A binder for this site has to cover a chemically mixed surface, where small and greasy helical side chains lie beside an exposed aspartate and strands rich in polar groups. It must bury the nonpolar patches while finding partners for the polar atoms it shields from water. The target was an HMA domain-containing protein from Spiroplasma, and the binder an antibody Fv. All structures and outcomes here were computed, so experiments might tell a different story.

Target sequence: MNKEIRIYIDALDCASCAVTIDKTMQRLNIQDYNVLIPLKEVQISFDEQIVSEKNILGKLKKAGYKGEIIND

Starting heavy and light chains: VH: QVQLQQPGAELVKPGASVKMSCKASGYTFTNYAMTWVKQRPGQGLEWIGDIYIREDVINYNEKFKSKATLTVDTSSSTAYMQLRSLTSEDSAVYYCARRPYSIFISDGDEYYWGQGTSVTVSS VL: DIVLTQSPVSLAVSLGQRATISCRASESDEYISSPSFYWYQQKPGQAPKLLIYRASNLASGIPARFSGSGSRTDFTLTIHPVEADDVATYYCQQTLYNPPTFGGGTKLEIK

Folding the sequences together gives this model.
């Protein structure tokens, strides 16, 4: 089933950042996400059987956007 | 039913300030951003800024940072915009709009707009 | 700022025909993801009304003769068949880049 995560990314502060994150989501075949520059946050809904939370965080880190999961 | 109630018109003098309200009902006020948009007669739409109410984050268009102040009162589910140092360039219709930003809220991904407040700055 | 250029600025379409409105982002190296793109209809004296969200999804209560498509830098609103009630100005919007920006508008008339 789909898992929902919010990732805080301190480096998320520009328009080109959002393009890079969008391309990273496309490479992971993730379609349900939102990039919120004013909050420095990426919201992601994904199927854990197809992609893991670790894979998502790892690919973002490789793209220069190390993030941390936000827990409410 | 989602509603955003705005006063219909304000007639003000140059140099004065005006504070207009946007009273929300029919939804959870803190689950959405409140956005403010300017439309001059016969012109397009300009984004002024928004407030992420839960996060208490305000994001202004640089063009409007010295002109507008956005606030909220969560106890009354009301957003406010104050415009200062009014000139004829500020004569416009000002809309508030509920803007979705969370993909996890089941109440929809849709903007809802108030009817607008028409501000006329006359000498 | 990302400039959204709508074309045409105005168009006249016969009842029952197809209207096509395009919206293009100004920067060739930037693009707008589908979740951040919207279309609005505005009639004189009224607030904008949401037609399409996330580039291609119909807003609640909007007839299926409205459709949105496109990705990256080029987005299209299609109205088919055009009805008399469709006389209005149409705006595109992007919300990915700060500040959010609107297109300049396209006025649709019945000829």
């Amino acid at each position: 089933m789909n898992k929902e995560i919010r990732i805080y990314i301190d480096a998320l502060d520009c328009a080109s950042c959002a393009v890079t994150i969008d391309k990273t989501m496309q490479r992971l075949n993730i379609q349900d996400y939102n990039v919120l520059i004013p909050l420095k946050e990426v919201q992601i809904s994904f199927d854990e059987q197809i992609v893991s939370e670790k894979n998502i965080l790892g690919k973002l880190k490789k793209a220069g956007y190390k993030g941390e999961i936000i827990n409410d | 039913q989602v509603q955003l109630q705005q006063p219909g018109a304000e007639l003000v003098k140059p140099g004065a300030s005006v504070k207009m309200s946007c009273k929300a009902s029919g939804y959870t006020f803190t689950n959405y951003a409140m956005t403010w948009v300017k439309q001059r007669p016969g012109q397009g739409l300009e984004w002024i800024g928004d407030i992420y109410i839960r996060e208490d984050v305000i994001n202004y268009n640089e063009k409007f940072k010295s002109k507008a102040t956005l606030t909220v009162d969560t106890s009354s589910s009301t957003a406010y915009m104050q415009l200062r140092s009014l000139t004829s360039e500020d004569s416009a219709v000002y809309y508030c709009a509920r803007r979705p930003y969370s993909i996890f809220i089941s109440d929809g991904d849709e903007y809802y707009w108030g009817q607008g407040t028409s501000v006329t700055v006359s000498s | 700022d990302i400039v959204l250029t709508q074309s045409p600025v105005s168009l006249a379409v016969s009842l029952g025909q197809r209207a096509t409105i395009s919206c293009r982002a100004s920067e060739s190296d930037e693009y707008i993801s589908s979740p951040s793109f919207y279309w609005y209809q505005q009639k004189p004296g009224q607030a904008p009304k949401l037609l399409i969200y996330r580039a291609s999804n119909l807003a609640s209560g909007i007839p299926a003769r409205f459709s949105g498509s496109g990705s990256r830098t080029d987005f299209t609103l299609t109205i088919h068949p055009v009805e008399a009630d469709d006389v209005a100005t149409y705006y595109c919007q992007q919300t990915l880049y700060n500040p959010p920006t609107f297109g300049g508008g396209t006025k649709l008339e019945i000829k």

Numbering runs sequentially along each chain, without an antibody scheme. At the start, CDR-H2 covered target P38 and L39, CDR-H3 lay along the strands, and the light chain met the helix bearing target A15 to D22. Each variant carried one mutation and was compared with the reference, the best design so far.

Changing S to G at light position 33, in CDR-L1, gave a poorer predicted binder. The serine had only grazed target D22 and Y33, yet the variant could not be docked with confidence. Glycine may have loosened the loop.

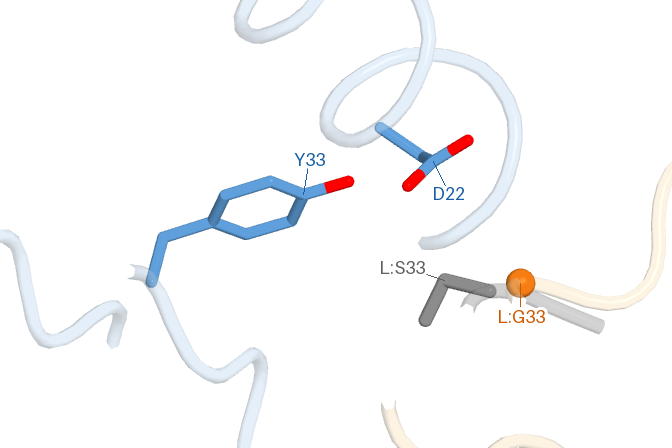
Light S to G at position 33, overlaid on the earlier pose near target D22 and Y33, with the old side chain gray, the new one orange and target residues blue. Throughout, dashed lines are the polar contacts of just the one model drawn; a bond that most other predictions lack is treated as absent in the text.

With F to H at heavy position 104, in CDR-H3, the variant ranked worse. The phenyl ring had rested against target E4, I5, R6, Q43 and I44, whereas the smaller, more polar histidine made no lasting contact. Heavy Y101 also lost its backbone hydrogen bond to target N34, and new light-chain contacts with target Y33 did not compensate.

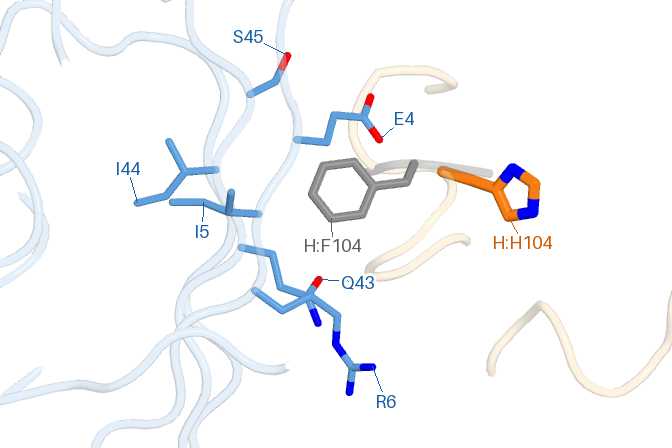
Heavy F to H at position 104, with target E4, I5, R6 and Q43 to S45.

D to N at heavy position 56, in CDR-H2, left the ranking about level. Neither residue engaged the target consistently, though light P35 picked up packing against target Y33.

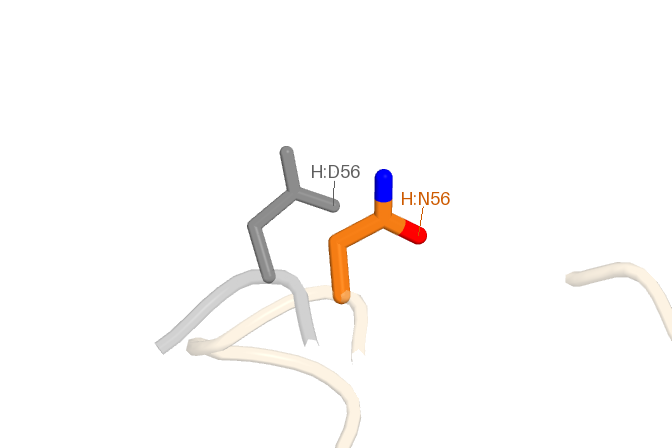
Heavy D to N at position 56, with no target residue close enough to draw.

S to Y at light position 36, in CDR-L1, produced a better predicted binder and became the reference. The serine had no stable contact, while tyrosine reached target D22, packing against it and forming a hydrogen bond. Light Y31 gave up its own bond to D22, and light L96 gained contact with target A15 and V19. The gain probably reflected a snugger fit along the helix.

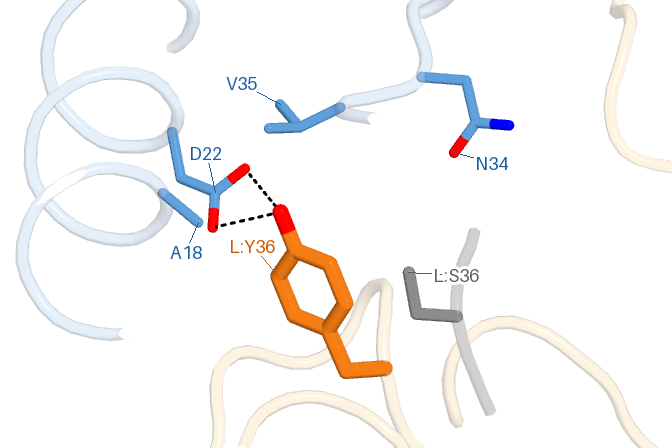
Light S to Y at position 36, with target A18, D22, N34 and V35.

The variant with E to M at heavy position 55, in CDR-H2, ranked far worse. Glutamate had leaned on target L39, a seemingly natural neighbour for methionine, but no reliable binding pose emerged. The contacts did not explain why.

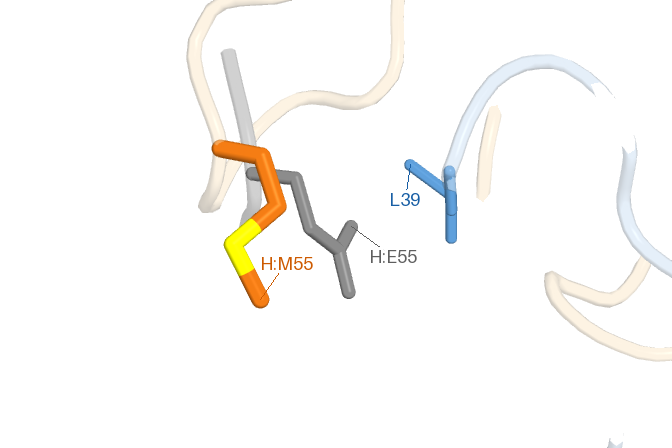
Heavy E to M at position 55, overlaid on the earlier pose beside target L39.

Swapping Y to F at light position 97, in CDR-L3, made little difference to the ranking. Both rings sat against target A15, suggesting that the hydroxyl was dispensable.

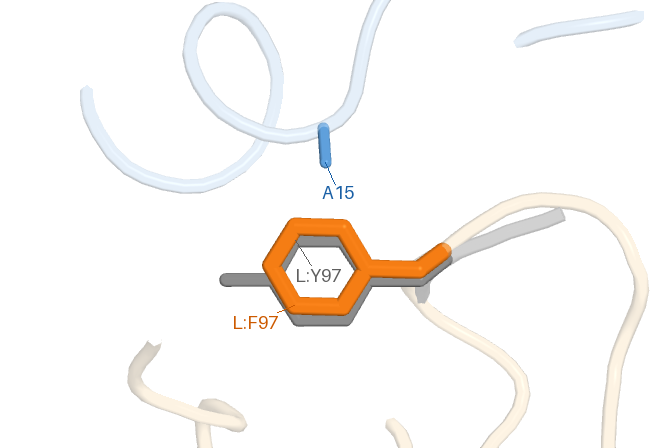
Light Y to F at position 97, beside target A15.

I to Y at heavy position 103, in CDR-H3, made a much poorer predicted binder. Isoleucine had nestled among target D32, Y33, Q43 and I44. Tyrosine kept the backbone hydrogen bond to Q43, added a bond to D32 and touched target S45, but stopped packing on Q43 and I44. Heavy S102 gained a bond to Q43, while light L96 lost target V19. The new polar contacts apparently could not replace a compact hydrophobic fit.

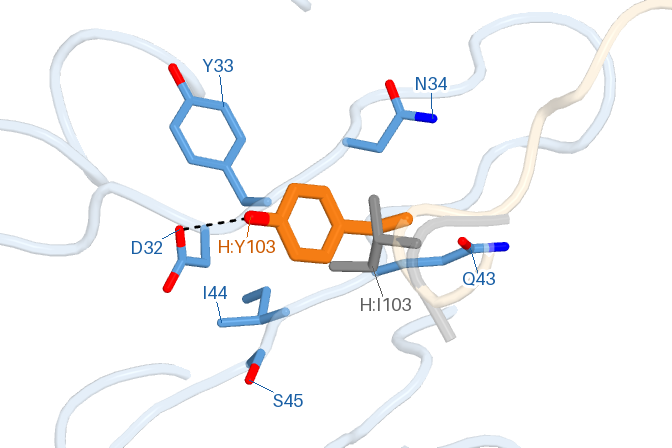
Heavy I to Y at position 103, with target D32 to N34 and Q43 to S45.

After F to T at heavy position 104, the design ranked far worse. The short threonine only brushed target E4, abandoning the patch the ring had covered. Heavy I103 also lost target I44, and heavy E55 came close to the like-charged target E41, so the damage seemed to spread.

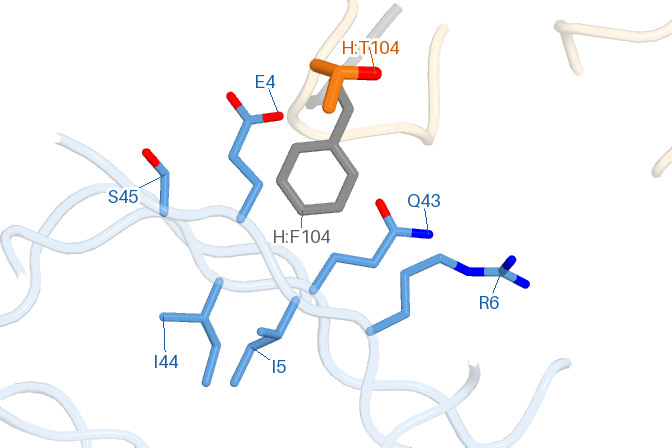
Heavy F to T at position 104, with target E4, I5, R6 and Q43 to S45.

S to T at heavy position 102, in CDR-H3, ranked worse. Serine had made only glancing contact with target Q43, and threonine formed a hydrogen bond to it. The contacts did not account for the decline, although a branched side chain may have strained the loop.

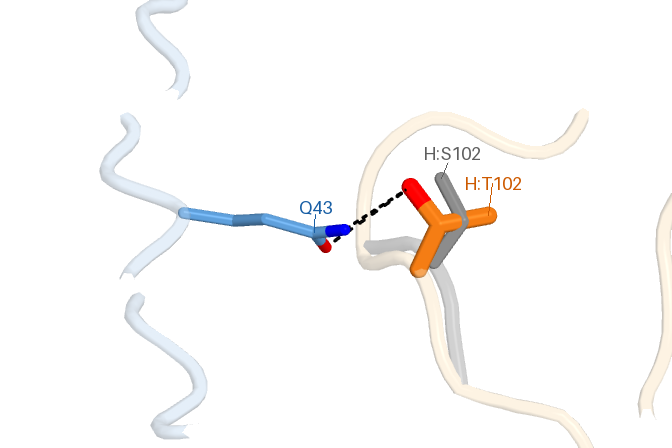
Heavy S to T at position 102, beside target Q43.

A poorer predicted binder came from F to L at heavy position 104. Leucine held on to target E4, R6 and Q43 but missed I5 and I44, and heavy I103 traded target D32 for S45. Taken with histidine and threonine, this suggested that the patch needed a surface both broad and nonpolar.

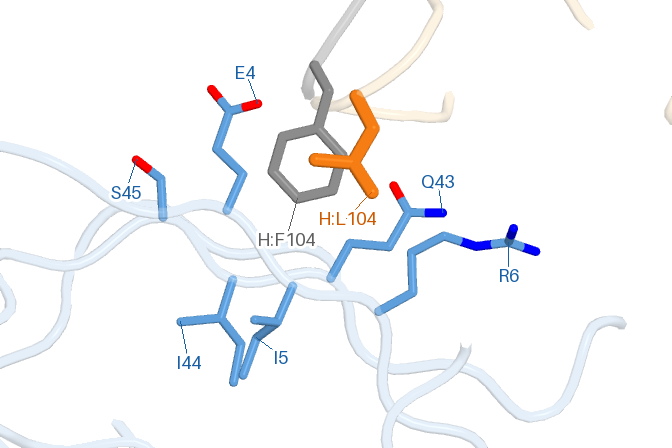
Heavy F to L at position 104, with target E4, I5, R6 and Q43 to S45.

The mutation P to K at light position 35, in CDR-L1, ranked better and was carried forward. Proline had skimmed target D22 and Y33, whereas lysine packed against Y33 and hydrogen-bonded to its backbone. Proline cannot donate a hydrogen bond, so supplying a donor plausibly helped.

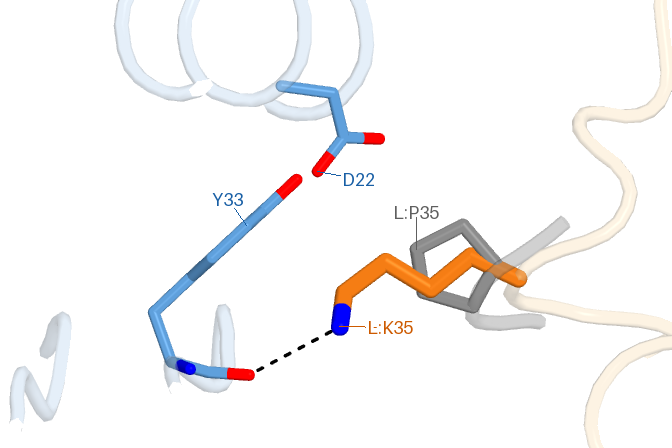
Light P to K at position 35, with target D22 and Y33.

E to F at heavy position 55 yielded a poorer predicted binder, although the ring touched target L39 just as glutamate had. Since methionine had also fallen short, the charge or polarity of glutamate may have mattered in a way the contacts did not reveal.

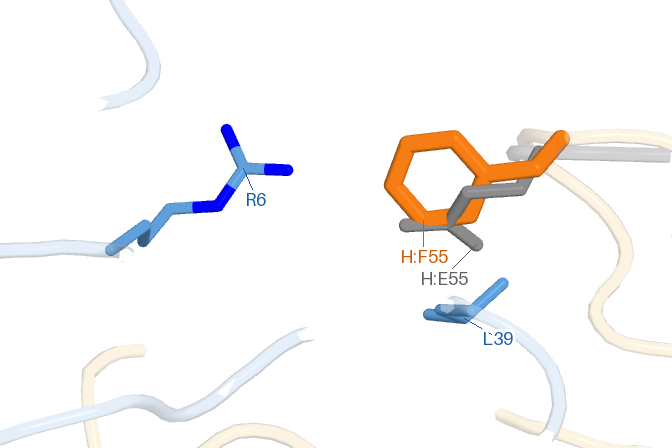
Heavy E to F at position 55, with target R6 and L39.

With N to P at heavy position 59, in CDR-H2, the variant was a better predicted binder and took over as the reference. Both residues lay against target P38. A rigid, nonpolar ring may have suited that proline better than an amide, which is costly to pull out of water.

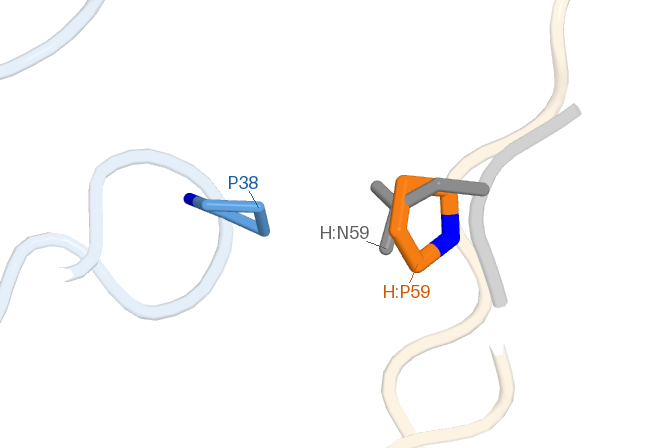
Heavy N to P at position 59, beside target P38.

Y to D at heavy position 111, in CDR-H3, ranked about the same. The chemical change was drastic, but neither side chain made a persistent contact with the target.

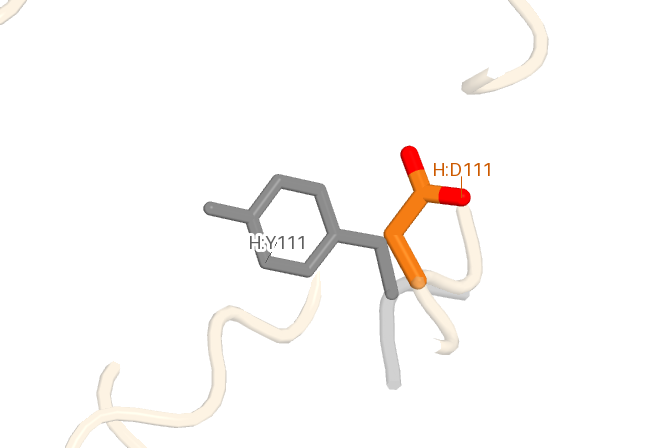
Heavy Y to D at position 111, with no target residue close enough to draw.

Predicted binding hardly moved with E to L at light position 30, in CDR-L1. Neither residue held on to the target, and light K35 lost its packing against target D22 at no evident cost.

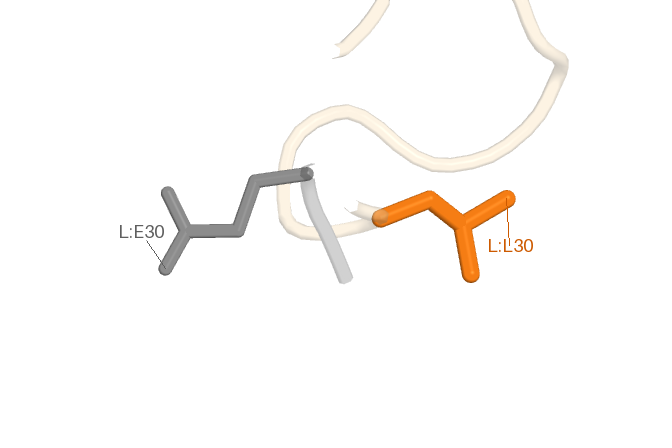
Light E to L at position 30, with no target residue close enough to draw.

D to N at heavy position 56, tried again on the current reference, ranked level with it. The position still had no regular partner on the target, so its charge seemed unimportant.

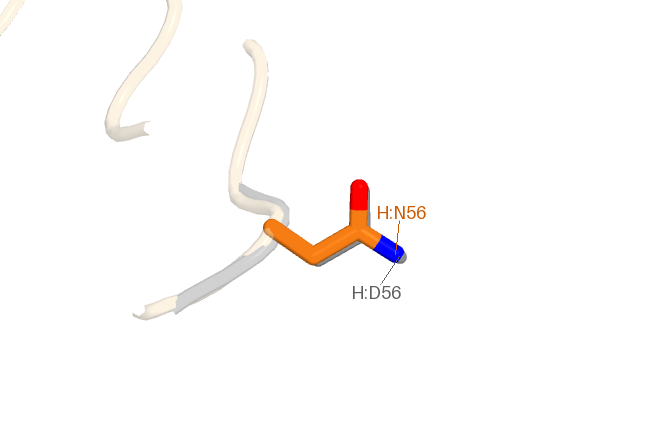
Heavy D to N at position 56 in the later reference, with no target residue close enough to draw.

Y to W at light position 36 was a comparable predicted binder, and tyrosine stayed. Tryptophan gave up the hydrogen bond to target D22 but spread over target A18, D22 and V35. Wider packing apparently offset the lost bond.

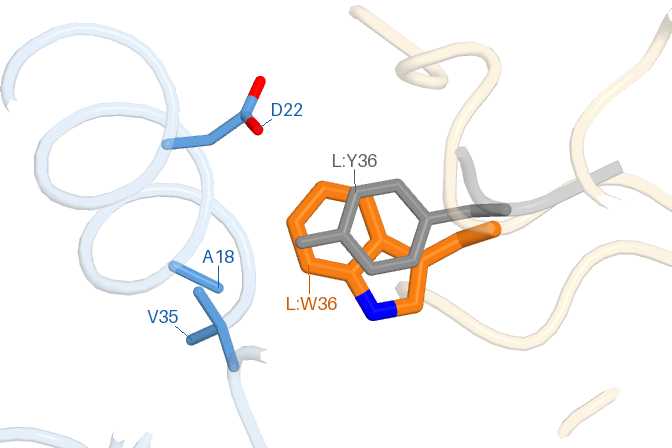
Light Y to W at position 36, with target A18, D22 and V35.

The best design overall combined S to Y at light position 36, P to K at light position 35 and N to P at heavy position 59. It ranked far better than the start, with a confidently predicted interface.

Final heavy and light chains: VH: QVQLQQPGAELVKPGASVKMSCKASGYTFTNYAMTWVKQRPGQGLEWIGDIYIREDVIPYNEKFKSKATLTVDTSSSTAYMQLRSLTSEDSAVYYCARRPYSIFISDGDEYYWGQGTSVTVSS VL: DIVLTQSPVSLAVSLGQRATISCRASESDEYISSKYFYWYQQKPGQAPKLLIYRASNLASGIPARFSGSGSRTDFTLTIHPVEADDVATYYCQQTLYNPPTFGGGTKLEIK

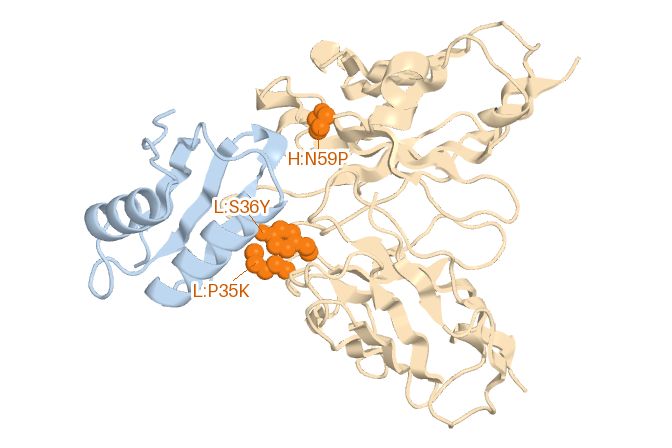
The final complex, with the target pale blue, the binder pale orange and the side chains that differ from the start as orange spheres.

Along the target's strands, the predictions favored a compact hydrophobic residue at heavy 103 and a broad nonpolar ring at heavy 104, supported by backbone hydrogen bonds from heavy Y101 and I103. Around target P38 and L39, they favored proline at heavy 59 and glutamate at heavy 55, alongside the untested heavy Y52 and V57. On the light chain, they favored a large aromatic at 36 against target D22 and a donor such as lysine at 35 for the target Y33 backbone, with light L96 and either Y or F at 97 covering target A15.

The predictions argued against shrinking heavy 104, tyrosine at heavy 103, threonine at heavy 102, hydrophobic replacements at heavy 55 and glycine at light 33. Charge changes at heavy 56, heavy 111 and light 30 offered nothing, and an added hydrogen bond did not by itself ensure better predicted binding.